# Substitutions in a minibinder for a DUF5615 protein

The target is a DUF5615 domain-containing protein from Candidatus Roizmanbacteria.

Target sequence: MKFLVDENIPHSLIAFFIEKNYEILDVKNSKYHQANDEELSDLSVKENYIIITFDKDFLGIKKKQKQLRCIILNLSTLDVDYLKSYLEILFKKHKNILEKNNFLIFCKRDELVVF

Starting binder: QPLPSALNVHPLNADTWEDQVVDMFVVLTQGFFRRQGREARNVPAGQLRVRARLEIRDVEPGMPEAEVEAMIDRAVAKIKAQ

Computed backbone of the complex, before any changes:
């Protein structure tokens, strides 16, 4: 799986993906550093990235871009150890969703809302 | 900040979930006015839908129904005060 992280994702969380040998595009340290959410959405569909973000605006983008693959971290915390542990549970228990051609996962503390 | 034990899946439709919350707002608001003996005919359903979209801006996907109802009750109280 390939991941695209937007500018607001802590660098220490990116280490989680690197340690798991996932390909990751760190937007703020790439040629796409000035891309808006719609441009990132188009890029992710074209190049088969899963977007990792805190930005709820991707809920609206999902309506326009049905092929979007996105995880919104709506967990009210920037605690990287918590976020890593949450993602580990998500990837372990719901790999079948992550393998689908399109999805948006809205992460809440006790459940996943899946579009 | 406990980790989730289960992460159950709550499916929603991206195109319709907000409209379902708006529908709930309209139905509950009209029912509230009828029970209070007010003349609900002064607030057409179309105008209630416009008002609902302003009042529910902070509703998250998957918000528990009781919490949505509480937001609606507060919003209805504001309409009464006008």
């Amino acid at each position: 799986m390939k991941f695209l992280v937007d500018e607001n994702i802590p660098h220490s969380l990116i280490a989680f993906f690197i340690e798991k040998n996932y390909e990751i595009l760190d937007v703020k340290n790439s040629k796409y550093h000035q891309a808006n959410d719609e441009e990132l959405s188009d890029l992710s569909v074209k190049e088969n990235y899963i977007i990792i973000t805190f930005d709820k605006d991707f809920l609206g983008i999902k309506k326009k871009q049905k092929q979007l693959r996105c995880i919104i971290l709506n967990l009210s915390t920037l605690d990287v150890d918590y976020l890593k542990s949450y993602l580990e549970i998500l990837f372990k228990k719901h790999k079948n969703i992550l393998e689908k051609n399109n999805f948006l996962i809205f992460c809440k503390r006790d459940e996943l809302v899946v579009f | 900040q406990p980790l989730p034990s289960a992460l159950n899946v709550h499916p929603l439709n991206a195109d319709t979930w907000e409209d379902q919350v708006v529908d709930m707002f309209v139905v509950l608001t009209q029912g509230f006015f009828r029970r209070q003996g007010r003349e609900a005919r002064n607030v057409p359903a179309g105008q209630l839908r416009v008002r609902a979209r302003l009042e529910i801006r902070d509703v998250e996907p998957g918000m528990p129904e009781a919490e949505v109802e509480a937001m609606i009750d507060r919003a209805v109280a504001k309409i009464k005060a006008q």

All structures and outcomes here are computed predictions, and none has been confirmed by experiment.

## The strand, nearby loops and helices

Does the V9T+H10F variant hold onto the target as well as the starting design? No, it is predicted to hold far less well, with no reliable placement. In the binder's strand, Val9 rests against target Val114, while His10 hydrogen-bonds to target Glu111 and pairs its backbone with Leu112 and Val114. Threonine makes a greasy position polar, and phenylalanine cannot form histidine's side-chain bond. Either could be responsible.

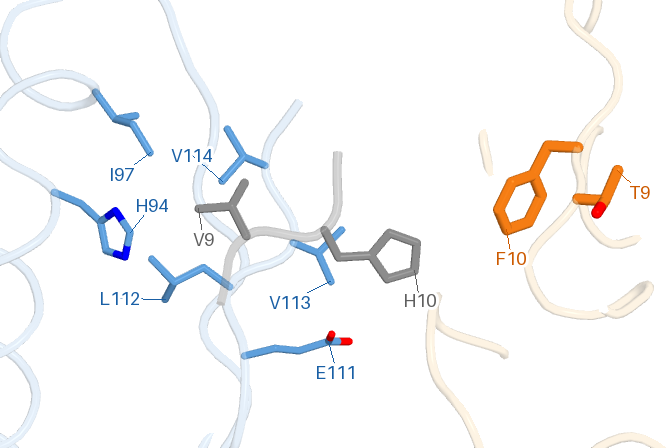
V9T+H10F overlaid on the earlier pose near target Glu111 to Val114, with old side chains gray, new ones orange and target residues blue. These views use one predicted model apiece and draw its polar contacts as dashes; only those that persist from model to model count as bonds in the text.

How does L7A+E18Q change binding? It sharply erodes predicted binding, leaving the docking uncertain. The binder's loop residue Leu7 nestles among target Tyr86, Ile89, Leu90 and Leu112, and its first-helix Glu18 forms a salt bridge with target Lys63. The pair removes both hydrophobic bulk and a charge, so their effects cannot be separated.

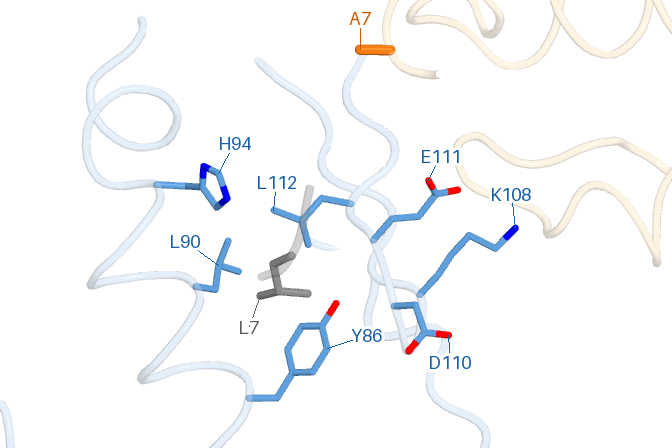
L7A overlaid on the earlier pose near target Tyr86, Leu90 and Leu112.

Is A75V likely to improve, impair or maintain binding? It likely impairs it greatly, and no dependable complex emerges. Ala75, in the binder's third helix, has no consistent contact with the target, so contacts do not explain this. Branched valine may suit the helix less well.

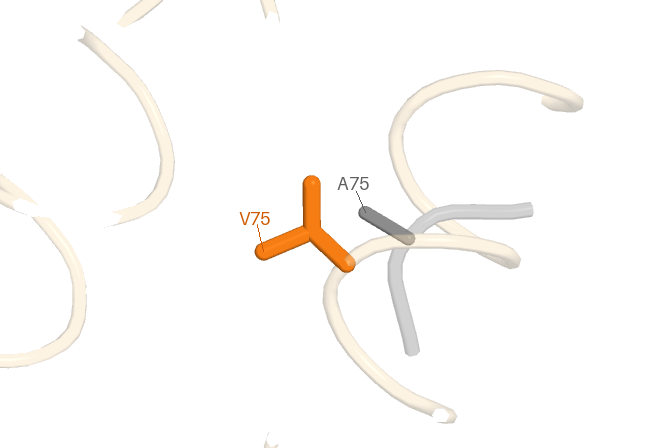
A75V overlaid on the earlier pose, with no target residue close enough to draw.

Does L12H outperform the running best, still the starting design? No, it is predicted to underperform badly, without a settled binding mode. The binder's Leu12, in the loop after the strand, lies against target Val113 and Phe115 and shares backbone hydrogen bonding with Val114. A polar ring probably matches this greasy surface poorly.

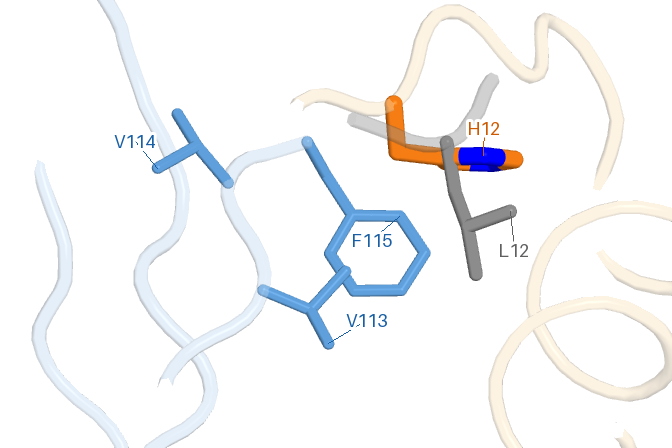
L12H beside target Val113, Val114 and Phe115.

Does Q30M render the binder less effective? Yes, far less in the prediction, which cannot place it with confidence. Gln30, in the binder's first helix, makes no lasting target contact, so the interface offers no explanation.

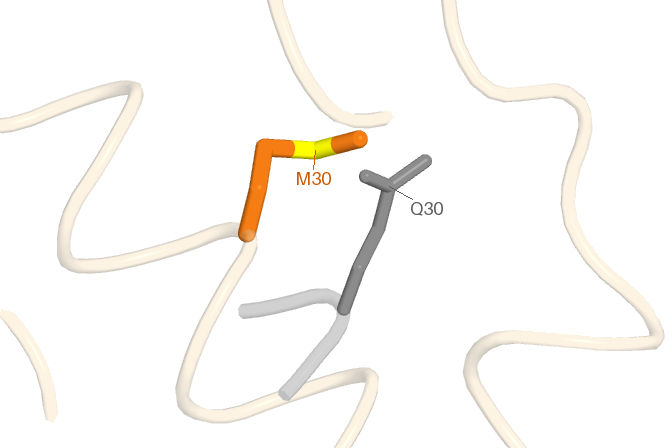
Q30M overlaid on the earlier pose, with no target residue in drawing range.

## The loops and the first helix

Does the P4M variant keep its hold on the target? No, its modelled hold is much weaker and its position unresolved. Pro4, in the binder's N-terminal loop, leans on target Tyr86 and Ile89. Methionine is also nonpolar but lacks the ring that restrains the backbone, which may matter in this particular design.

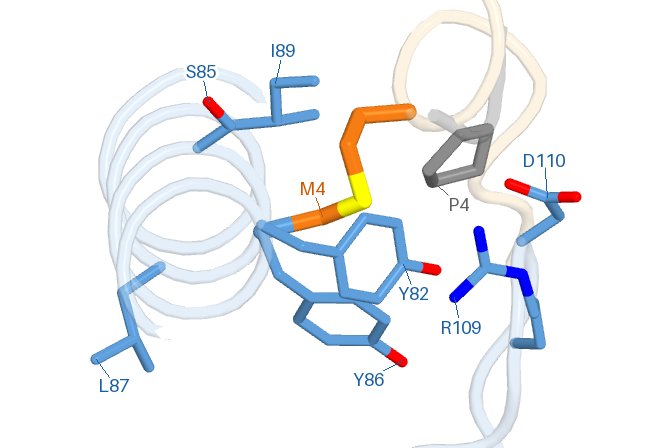
P4M near target Tyr82, Tyr86 and Ile89.

What does L12W do to binding? It severely erodes predicted binding, and no trustworthy arrangement appears. Tryptophan is hydrophobic, but may be too large for leucine's place against target Val113 and Phe115. Together with L12H, this step suggests that shape matters as well as greasiness.

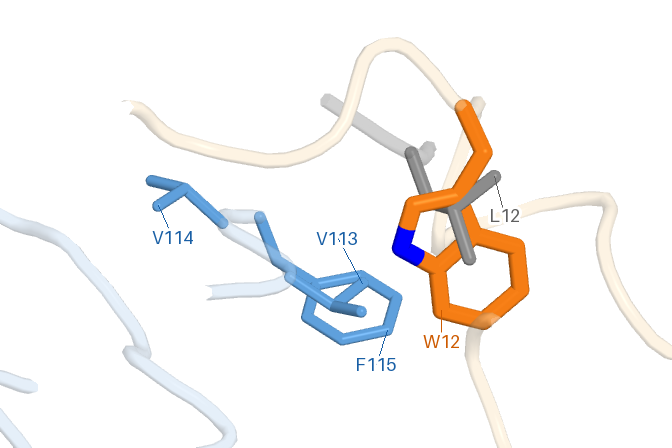
L12W overlaid on the earlier pose by target Val113, Val114 and Phe115.

Should P4D improve, impair or maintain binding? It is expected to impair it greatly, again with uncertain docking. Aspartate brings a charge to the spot where the binder's proline meets target Tyr86 and Ile89. Since uncharged methionine also fares poorly here, loss of the ring is the simpler inference.

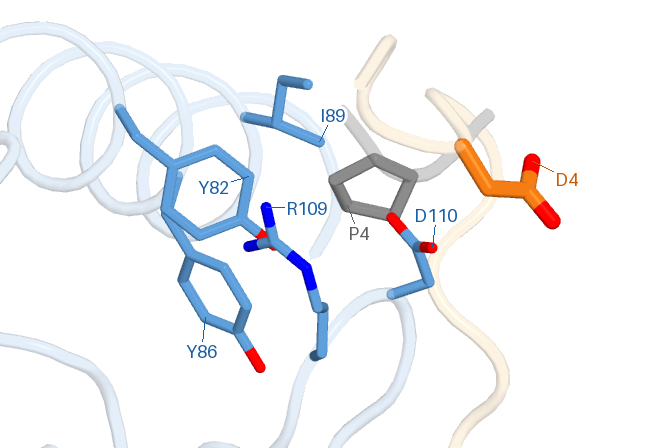
P4D near target Tyr86, Ile89 and Asp110.

Would A6E outperform the running best? No, predicted binding is on par, and the substitution is not kept. The binder's loop residue Ala6 only grazes target Lys93 and His94, and glutamate likewise just brushes Lys93 and Asp110. No salt bridge forms, and this peripheral position seems to tolerate the charge.

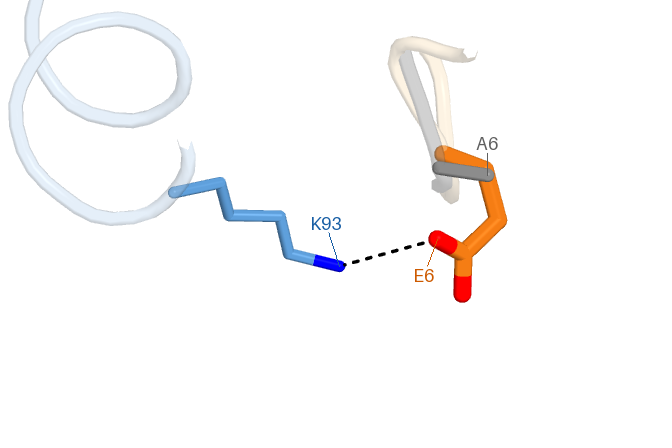
A6E beside target Lys93.

Does E18P make the binder less effective? Yes, it is predicted to be far less effective, with no convincing placement. Proline cannot keep the salt bridge from binder Glu18 to target Lys63, and it also tends to disrupt helices. Either cost could account for the result.

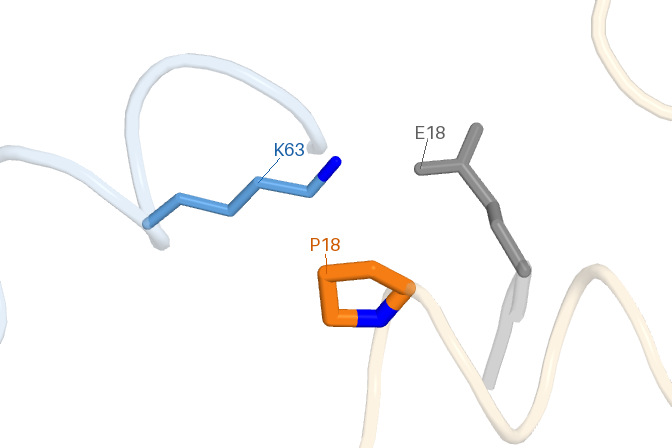
E18P overlaid on the earlier pose beside target Lys63.

## The faces of the target's helix and sheet

Does the L7R+E60M variant hold on as well as the running best? Yes, and it is predicted to hold far better, becoming the new running best. The binder's Arg7 abandons leucine's hydrophobic patch. Its loop residue Glu60 had a salt bridge to target Lys56, a hydrogen bond to Asn74 and contact with Phe106, whereas Met60 has no steady partner.

The binder shifts instead: its Pro2 meets target Arg109, its Pro4 reaches Leu112, and its Asn8 bonds to the backbone of Asp110. Its Leu3 leaves target Tyr82 and Ser85. The gain presumably comes from this rearrangement, though this step alone cannot credit either substitution.

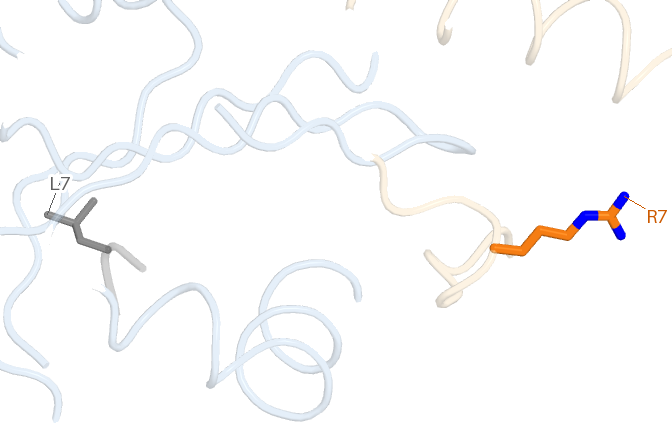
L7R with the old binder overlaid on the new pose and no target residue near enough to draw.

How does P4M+R35H affect binding? It leaves predicted binding about as it is, so L7R+E60M remains the running best. The binder's Met4 merely skims target Ile89, where proline touched Tyr86, Ile89 and Leu112. In its first helix, His35 replaces arginine's salt bridges to target Asp110 and Glu111 with a hydrogen bond to Asp110, while Val27 gains contact with target Val113. Pro4 appears less critical now, although the shifted pose and His35 are both possible reasons.

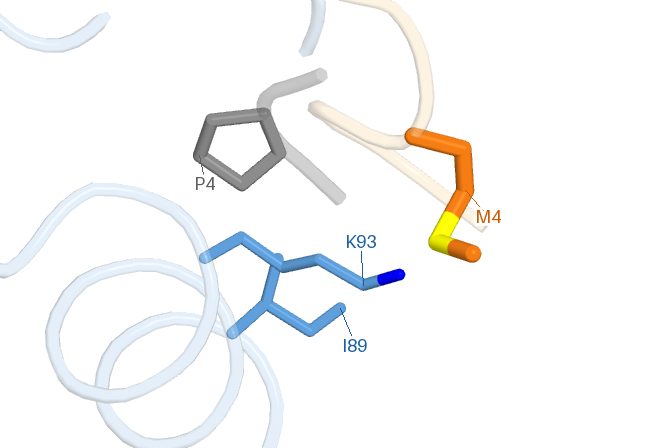
P4M near target Ile89 and Lys93, with the old binder overlaid on the new pose.

Will L12R+V59M improve, impair or maintain binding? It likely impairs it greatly. The binder's Arg12 keeps the backbone pairing with target Val114 and adds hydrogen bonds to Asn102 and the Phe115 backbone. However, it loses leucine's packing against Val113 and Val114 and brings positive charge near Lys62. In the binder's second helix, Met59 touches target Phe106 as valine did. Arg12 is the likelier cause, given the other substitutions at that position, but it is not tested alone.

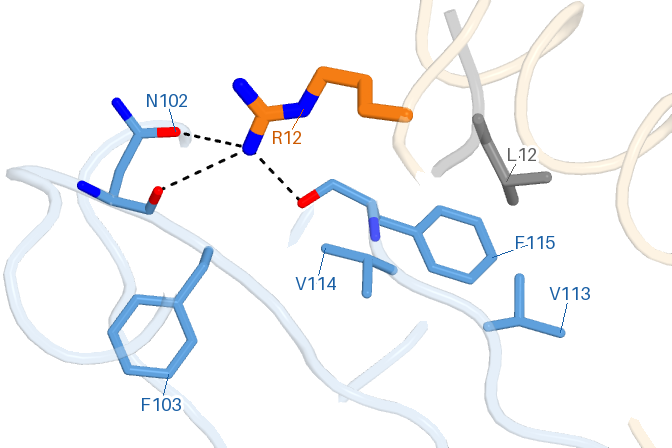
L12R among target Asn102, Val113, Val114 and Phe115.

## The N-terminal loop and its surroundings

Is it fair to say that R7L outperforms the running best? Yes, it is predicted to bind better and takes over, retaining Met60. Where arginine had no stable contact, the binder's Leu7 settles among target Tyr86, Ile89, Leu90, His94, Asp110 and Leu112. The binder's Gln1 also gains hydrogen bonds to target Arg109 and the Leu75 backbone. A neutral side chain plausibly suits this largely hydrophobic patch better than a charged one.

Only E60M now separates this design from the start, so that substitution is enough for the large predicted gain.

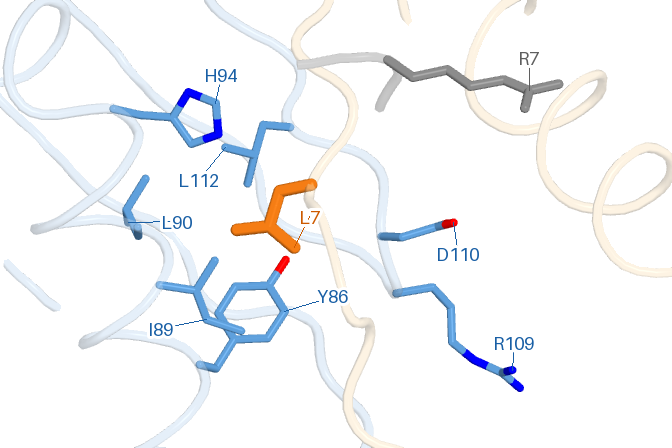
R7L among target Tyr86, Ile89, Leu90 and Leu112, with the old binder overlaid on the new pose.

Does L7Q render the binder less effective? No, it is predicted to be about equally effective, and Leu7 stays. Glutamine gives up leucine's contacts, while the binder's tip finds others: Gln1 meets target Ser76 and Thr77, and the Pro2 backbone bonds to target Tyr82. These may compensate. Filling the patch is apparently optional, so the preceding gain may owe something to removing arginine's charge.

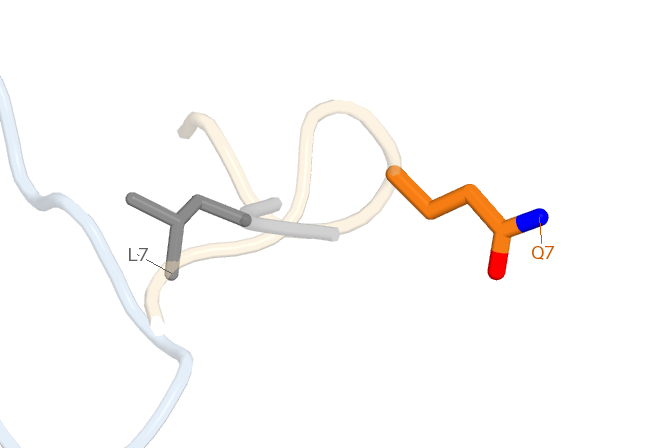
L7Q with the old binder overlaid on the new pose and no target residue within drawing distance.

Does the Q1W+H10M variant hold on as well as before? No, its predicted hold is far weaker. At the binder's tip, Trp1 lies against target Ser76, Thr77, Tyr82 and Arg109 but lacks glutamine's hydrogen bonds. In the strand, Met10 loses histidine's bond to target Glu111, and both it and binder Leu12 lose backbone pairing with target Val114. A fraying strand is a plausible cause, though neither substitution is isolated.

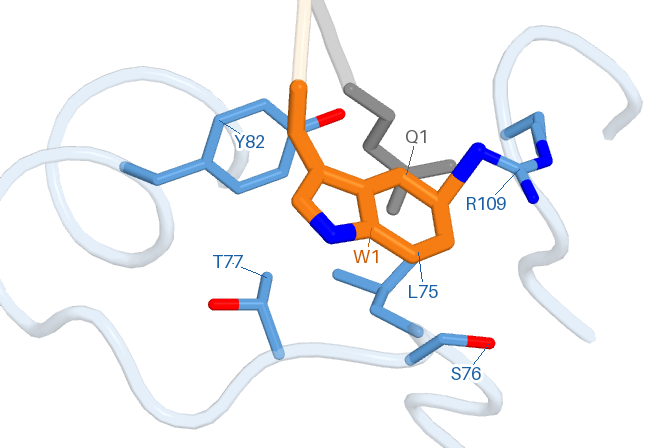
Q1W near target Leu75, Ser76, Thr77, Tyr82 and Arg109.

What does Q1L+G31K do to binding? It greatly erodes predicted binding. The binder's Leu1 still touches target Tyr82 and Arg109, but its side chain cannot hydrogen-bond. In the first helix, Lys31 presses against target Glu111, which glycine hardly reached, without forming a salt bridge. Nearby, binder Val27 and Leu28 lose contact with target Val113 and Phe106, respectively. Lost bonds at the tip, crowding by lysine, or both may be to blame.

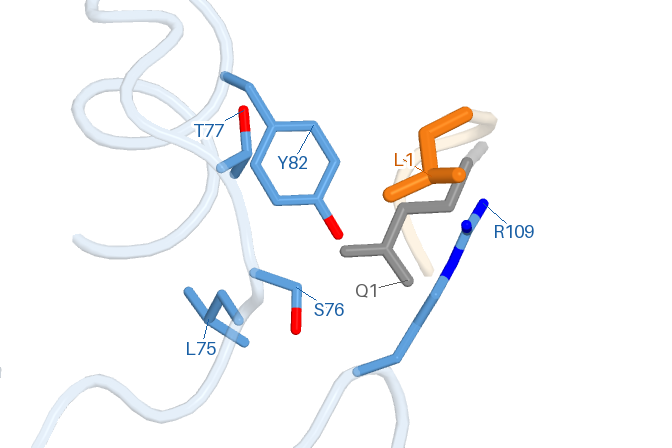
Q1L near target Leu75, Tyr82 and Arg109.

## The whole interface

The best design overall is the starting binder with E60M, which has a confidently modelled interface and far better predicted binding.

Final binder: QPLPSALNVHPLNADTWEDQVVDMFVVLTQGFFRRQGREARNVPAGQLRVRARLEIRDVMPGMPEAEVEAMIDRAVAKIKAQ

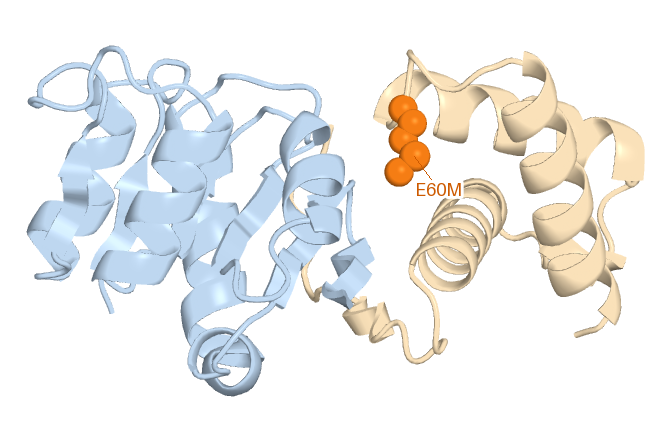
The final complex, with the target pale blue, the binder pale orange and the changed side chain as orange spheres.

The predictions favor a binder whose residues 8, 10 and 12 pair their backbones with the target's Asp110 to Val114 stretch. Leucine is preferred at binder position 12, over histidine, tryptophan and probably arginine. His10 and Gln1 supply hydrogen bonds and seem worth keeping, although they are only ever replaced alongside another residue. Position 7 favors a neutral side chain, leucine or glutamine, over arginine. Proline is the safest choice at position 4.

In the final model, the binder's hydrophobic Trp17, Met24, Val27, Leu28 and Val59 cover target Leu59, Phe106, Val113 and Phe115. Around them, binder Arg34 and Arg35 pair with target Asp110 and Glu111, binder Glu55 with target Lys108, and binder Asp58 with target Lys56 and Lys108. Most of these positions are not tested individually.

The predictions also favor methionine over glutamate at binder position 60, despite glutamate's contacts, and argue against proline at 18, methionine at 30 and valine at 75. For this target, a residue appears to matter for how the whole binder sits as well as for what it touches.